# Side-chain changes in a helical minibinder against KhpA

The surface that this binder covers on KhpA, a bacterial RNA-binding protein, is built from helices. One lies near the N-terminus and others come later in the chain, and together they present aliphatic side chains bordered by polar and charged ones. The binder is a three-helix miniprotein of 77 residues.

Target sequence: MEAIARTILEALVTAPDALRIECQEEDENRFKVSIQVDPVDVGKVIGKQGRTINAIRVVMKAAASKRQQQVNVELLT

Starting binder sequence: SSFEEFREAARDIFSIFRAVFKSLRSSHNKDLFEEIYDAFFSAFMAPAIESGAASEEEIQEAREEFEEFEEEFERAQ

Binder helices 1 and 2 face the target. Each trial alters the incumbent, the best design so far, and is compared with it. All structures and outcomes are model predictions, and none has been checked by experiment.

## Trial 1: F17W+L24T

Both changes fall in binder helix 1, where Phe17 rests against the target's Ile8 and Val59, and Leu24 against its Thr7. The variant ranks lower and has no reliably predicted binding mode. Tryptophan may be too large for the space, or threonine too short and polar to replace leucine; the pairing leaves either possible.

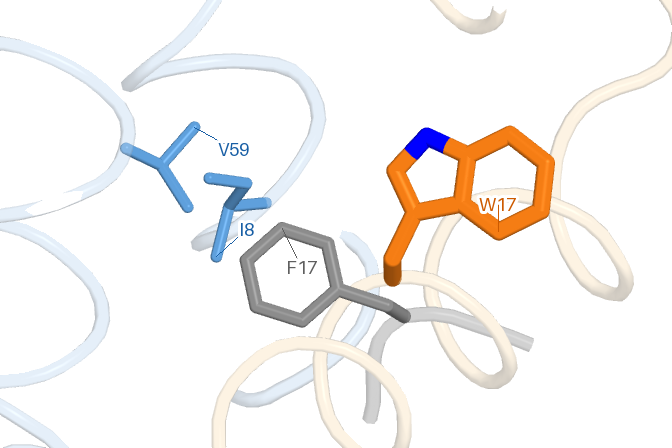
F17W beside target Ile8 and Val59, with the old side chain in gray, the new one in orange and target residues in blue. Dashes in these pictures mark polar contacts in a single prediction; the text counts only contacts that most of the models share.

## Trial 2: L32I

Leu32, in binder helix 2, touches the target's Ala3 and Ile4. Its isomer isoleucine underperforms in silico, and the complex becomes uncertain. Since size and hydrophobicity are conserved, shape is the likely cause: a β-branched side chain may fit this spot, or the helix itself, less well.

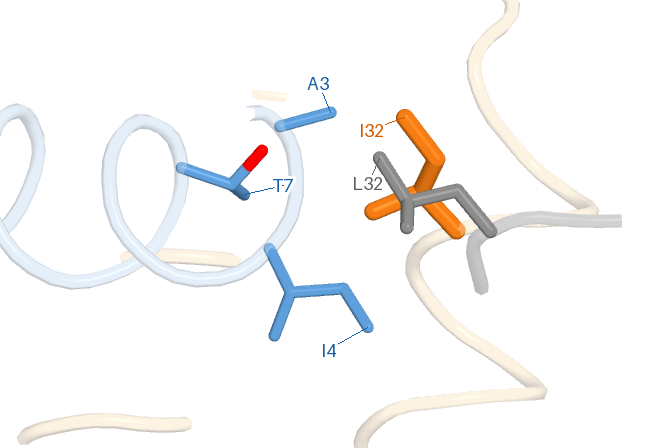
L32I with target Ala3, Ile4 and Thr7.

## Trial 3: I13Q+D38V

The binder's Ile13 in helix 1 contacts target Ala55, while its Asp38 in helix 2 forms a salt bridge with target Lys66. The pair is predicted to be deleterious, and no dependable pose emerges. One change puts an amide at a nonpolar contact and the other removes a charge partner, so either could be responsible.

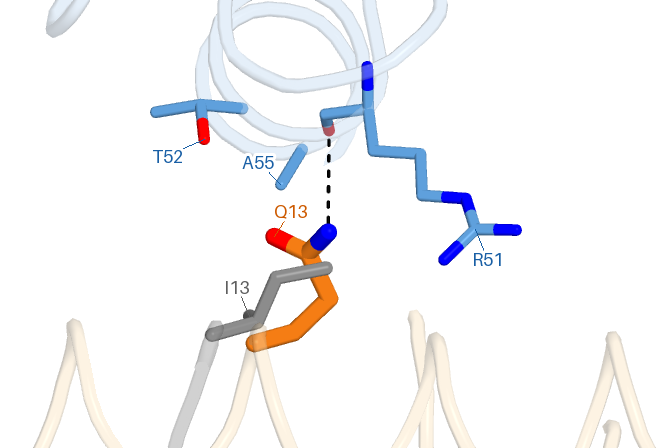
I13Q with target Arg51, Thr52 and Ala55.

## Trial 4: A62I+Q77N

Neither the binder's Ala62, in helix 3, nor its terminal Gln77 has a persistent target contact. The variant ranks lower and cannot be placed on KhpA with confidence. Interface contacts do not explain this, although a larger side chain at position 62 might disturb the binder's own fold.

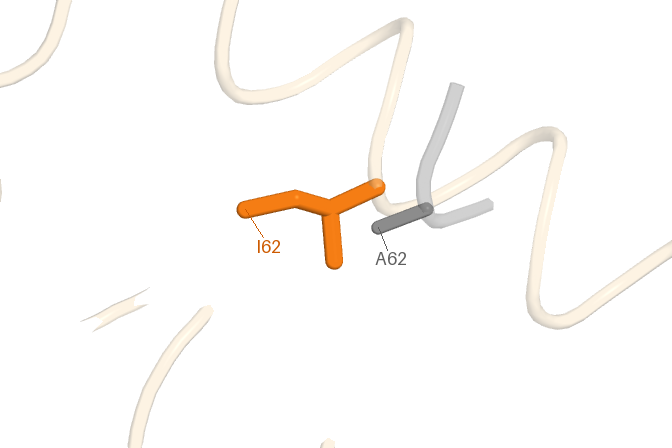
A62I, with no target residue near enough to draw.

## Trial 5: E8R+S23R

Glu8 and Ser23 lie toward opposite ends of binder helix 1, neither steadily touching the target. The double change outperforms the starting design in silico and becomes the incumbent.

The binder's Arg23 now lies against target Glu10 and Ala11, extending the interface with a long side chain whose charge complements the glutamate. Its Arg8 sits near target Lys48, a like-charge pairing that would not be expected to help. Arg23 is therefore the more plausible contributor, but the trial does not separate them.

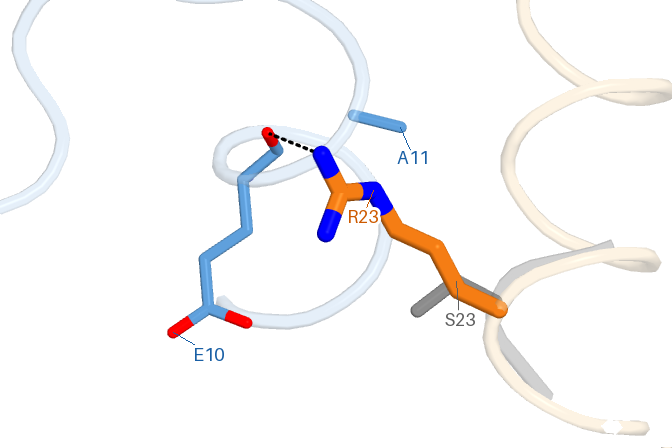
S23R with target Glu10 and Ala11.

## Trial 6: E50R

Glu50, in binder helix 2, makes no lasting contact with KhpA. Reversing its charge is predicted to be deleterious in this incumbent, and the binding mode is left unresolved. The contacts offer no explanation.

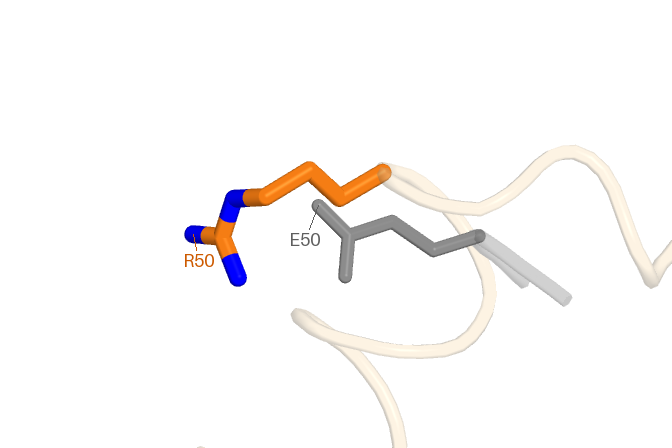
E50R, with no target residue close enough to show.

## Trial 7: E35M+A43L

In binder helix 2, Glu35 touches target Ile4 and forms a salt bridge with target Arg67, while Ala43 sits against target Val58 and Val59. The variant ranks far lower, without a trustworthy pose. Methionine cannot keep the salt bridge, and leucine may overfill a close approach between helices. Either or both could account for the loss.

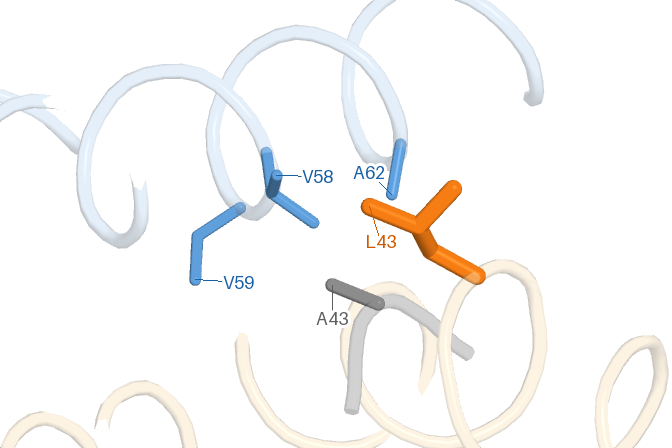
A43L with target Val58, Val59 and Ala62.

## Trial 8: A9Q

In the incumbent, Ala9 of binder helix 1 contacts the target's Arg51. Glutamine here is predicted to be strongly beneficial and is carried forward.

Gln9 itself only grazes target Asn54 and Val58, but contacts shift elsewhere. The binder's Ile13 gains target Val58 and Val59, and its Phe40 gains target Ile8, while its Ala39 loses its hold on target Val59. The longer polar side chain may thus favor a reseating of the binder that engages the hydrophobic surface better.

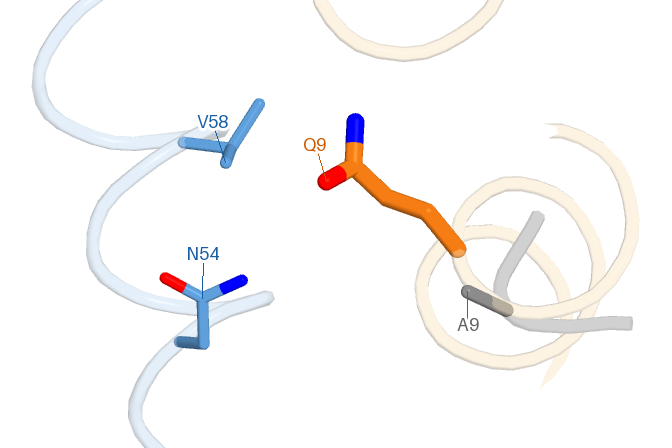
A9Q with target Asn54 and Val58, the old binder laid onto the new pose.

## Trial 9: R23A+L24H

The binder's Arg23 lies along target Glu10 and Ala11, by now with a salt bridge to the glutamate, and its Leu24 touches target Thr7. The variant underperforms by a wide margin, and its placement is uncertain. Alanine gives up both reach and charge, while histidine makes a nonpolar contact more polar. As in trial 1, Leu24 is not changed alone, so its share is unknown.

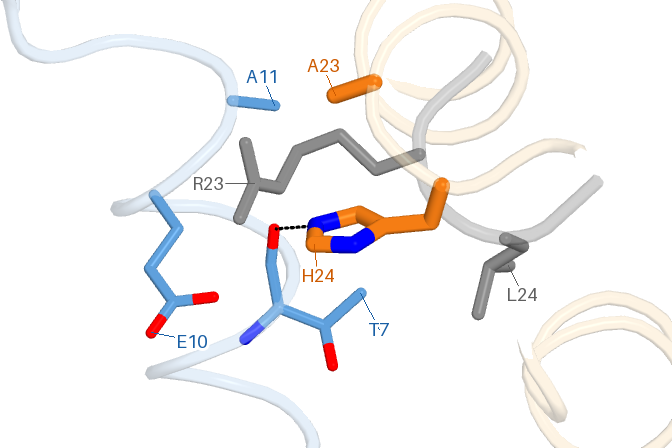
R23A+L24H with target Thr7, Glu10 and Ala11.

## Trial 10: D31A

Asp31, early in binder helix 2, has no stable target contact. Alanine is predicted to be strongly deleterious, leaving no well-defined complex. No lost interface contact accounts for this. Aspartate near the start of a helix often stabilizes it, so an effect on the binder's structure is conceivable.

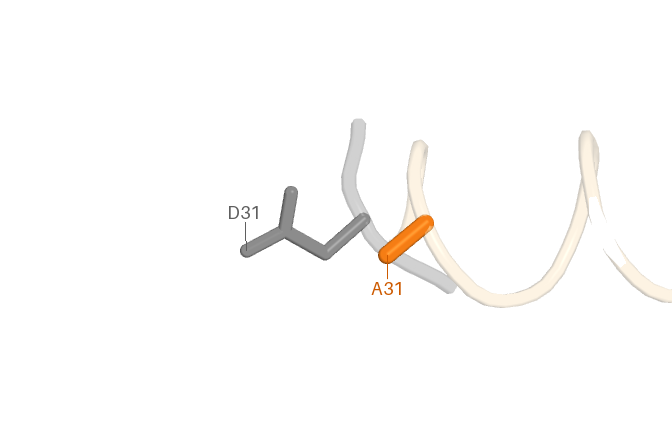
D31A, with no target residue within drawing range.

## Trial 11: V20E

Val20, in binder helix 1, meets the target's Ile8. With glutamate in its place the design ranks far lower, and no reliable pose is found. This single change suggests that the site needs a nonpolar residue, since a carboxylate pressed against isoleucine would shed water without gaining a charge partner.

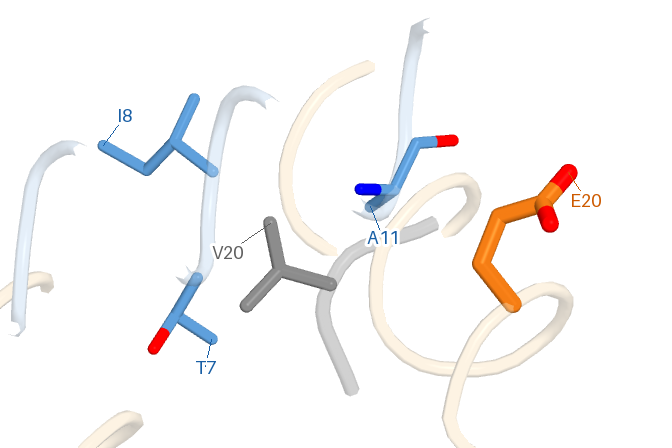
V20E with target Thr7, Ile8 and Ala11, the variant laid onto the earlier design's pose.

## Trial 12: Q9M+R23S

The binder's Gln9 brushes target Asn54 and Val58, and its Arg23 contacts target Ala11 and pairs with Glu10. The variant greatly underperforms the incumbent in silico, with no credible binding mode. Restoring serine removes the salt bridge, and methionine lacks glutamine's amide. The result agrees with a role for Arg23, but again does not isolate it.

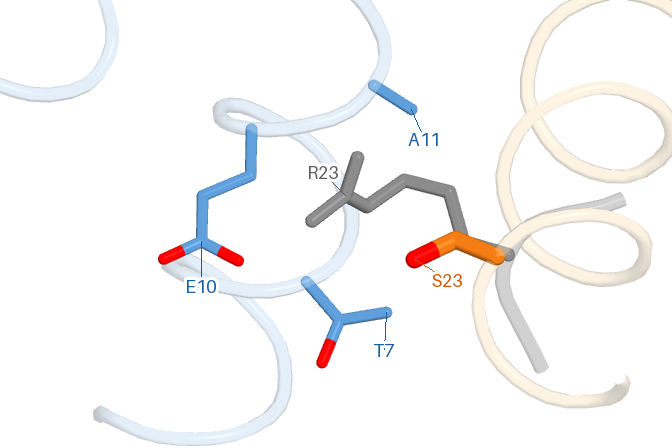
R23S with target Thr7, Glu10 and Ala11.

## Trial 13: V20W+F40Y

Binder residues Val20 and Phe40 converge on target Ile8 from helices 1 and 2, and Phe40 also reaches target Val59. Enlarging both is predicted to be highly deleterious, and the pose becomes doubtful. Tryptophan may crowd the target's first helix, and tyrosine may bury a hydroxyl. Together with V20E, this hints that position 20 needs to be compact as well as nonpolar.

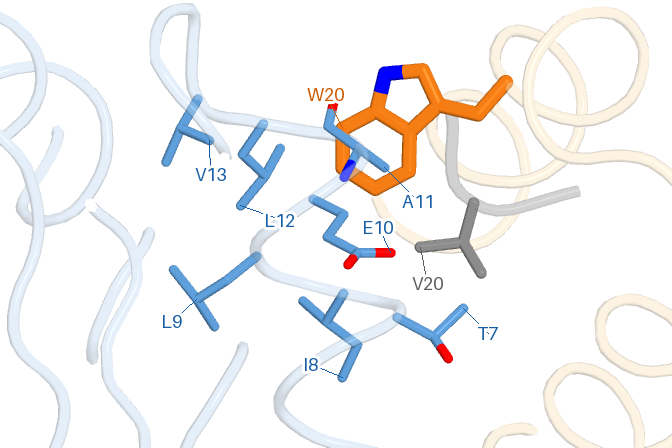
V20W with target residues including Thr7, Ile8, Ala11 and Leu12, the variant laid onto the earlier design's pose.

## Trial 14: I16L+P47V

Ile16, in binder helix 1, makes only light contact with target Ile8, Thr52, Ala55 and Ile56. Pro47, in binder helix 2, has no steady partner on the target. This variant ranks far higher and becomes the incumbent.

Leu16 settles against target Ile8, Leu12, Ala55 and Ile56, and Val47 skims target Val58. Meanwhile the binder's Ile13 loses its close contacts with target Ala55, Val58 and Val59. Leucine branches farther from the backbone than isoleucine, which probably lets it reach deeper between the target helices. Removing proline may also regularize helix 2, so the gain belongs to the pair.

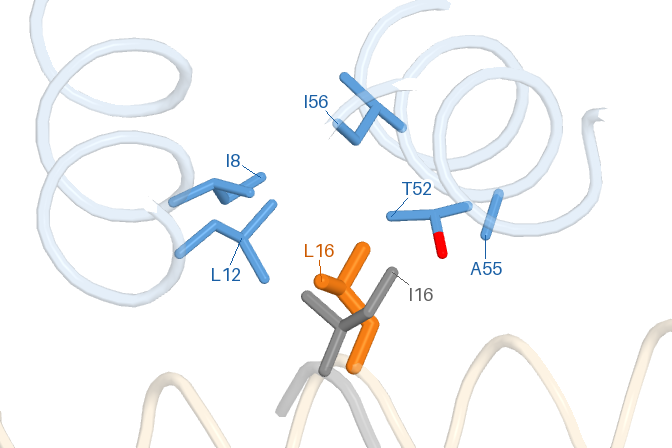
I16L with target Ile8, Leu12, Thr52, Ala55 and Ile56.

## Trial 15: N29D+I36M

Asn29 lies in a binder loop without regular target contact, and Ile36 in helix 2 rests on target Ile4 and Thr7. The pair is predicted to be neutral, so the incumbent stays. Asp29 remains unengaged, while Met36 keeps both contacts and adds target Ile8. A flexible hydrophobic residue appears acceptable here, though the added contact brings no evident advantage.

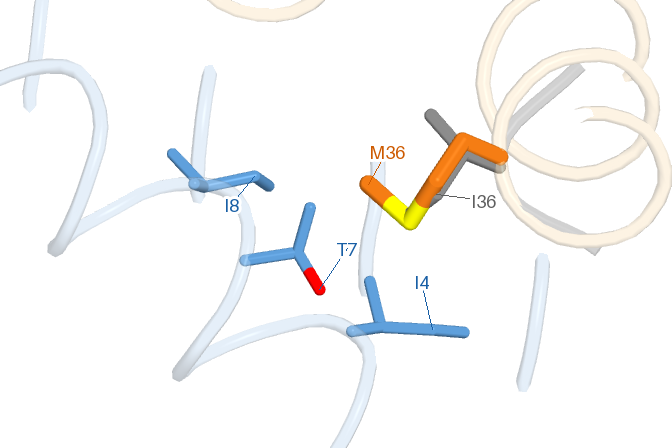
I36M with target Ile4, Thr7 and Ile8.

## Trial 16: I13L+A39I

The binder's Ile13 now just brushes target Val58, and its Ala39 lightly touches target Ile4, Val59, Ala62 and Ala63. The variant ranks level with the incumbent and is not retained.

Leu13 meets target Val58 more fully, Ile39 presses against target Ile4, Val59 and Ala63, and the binder's Ser42 gains a hydrogen bond to target Lys66. However, the binder's Phe40 loses target Ile8, so the gains and the loss may cancel.

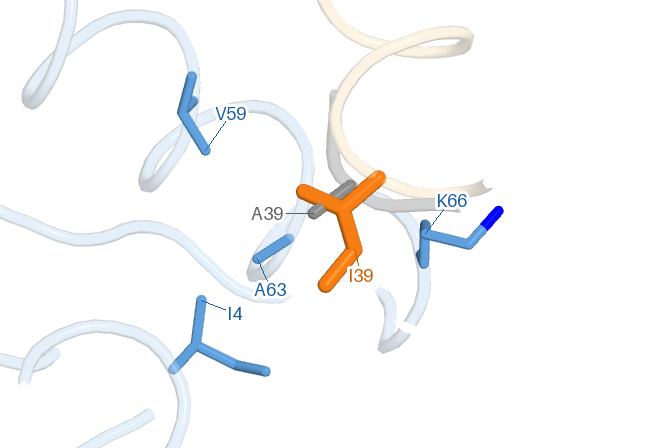
A39I with target Ile4, Val59, Ala63 and Lys66.

## Trial 17: E50R

The change from trial 6 is applied to the present incumbent, whose Glu50 still lacks a steady target contact. This time it is predicted to be neutral and is not adopted. Arg50 also stays clear of KhpA. The effect evidently depends on the background, perhaps because the improved interface tolerates remote changes better.

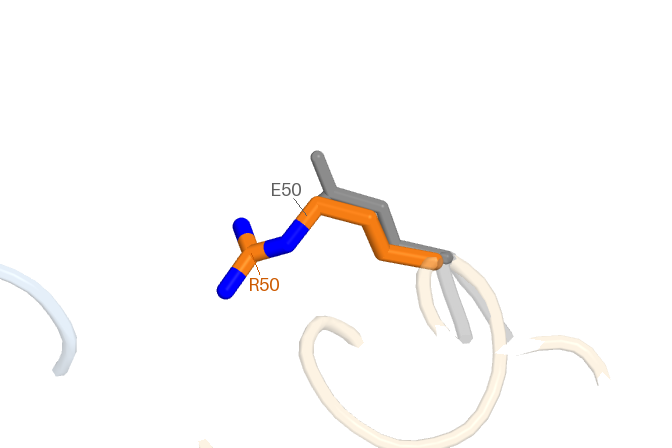
E50R in the later incumbent, with no target residue near enough to draw.

## Trial 18: S51I+E71D

Ser51 in binder helix 2 and Glu71 in helix 3 have no consistent contact with the target. The variant ranks lower, and the incumbent is kept. Neither new residue engages KhpA, so the contacts give no reason. Isoleucine on an exposed surface, or aspartate's weaker helix propensity, might disfavor the fold.

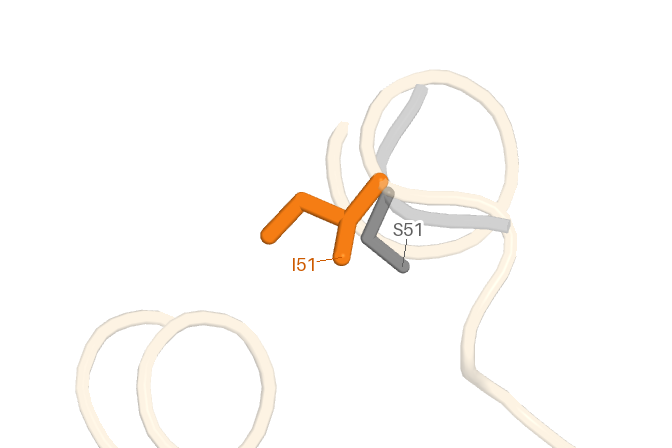
S51I, with no target residue close enough to show.

## The final design

The best design overall is that of trial 14, carrying E8R+A9Q+I16L+S23R+P47V. It ranks far higher than the starting binder, and its interface is predicted with confidence.

Final binder sequence: SSFEEFRRQARDIFSLFRAVFKRLRSSHNKDLFEEIYDAFFSAFMAVAIESGAASEEEIQEAREEFEEFEEEFERAQ

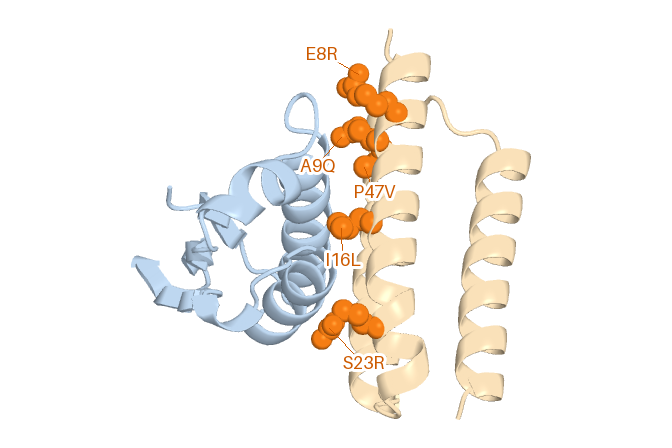
The final complex, with the target in pale blue, the binder in pale orange and side chains that differ from the start as orange spheres.

## What the predictions favor on KhpA

The predictions favor well-fitted hydrophobic side chains at the center of the site. Binder Leu16 reaches target Ile8, Leu12, Ala55 and Ile56, compact Val20 covers target Ile8 and Ala11, and Phe40 spans target Ile8 and Val59. Around them, binder Leu24 and Ile36 cover target Thr7, Ile36 also meets target Ile4, and small Ala43 faces target Val58 and Val59.

At the rim, the favored design mostly matches charges. Binder Arg23 pairs with target Glu10, while binder Asp12, Glu35 and Asp38 pair with target Arg51, Arg67 and Lys66, respectively. Binder Arg8 also lies against target Arg51 despite their like charge, with no demonstrated benefit of its own. Single changes support glutamine over alanine at binder position 9, leucine over isoleucine at 32, and retaining Asp31.

The clearest thing to avoid at the interface is a negative charge at binder position 20. Paired changes also caution against extra bulk at binder positions 17, 20, 40 and 43, against replacing Leu24 with polar residues, and against removing the rim salt bridges. Positions 13, 36 and 39 appear to accept other hydrophobic residues, but added contact there brings no predicted gain.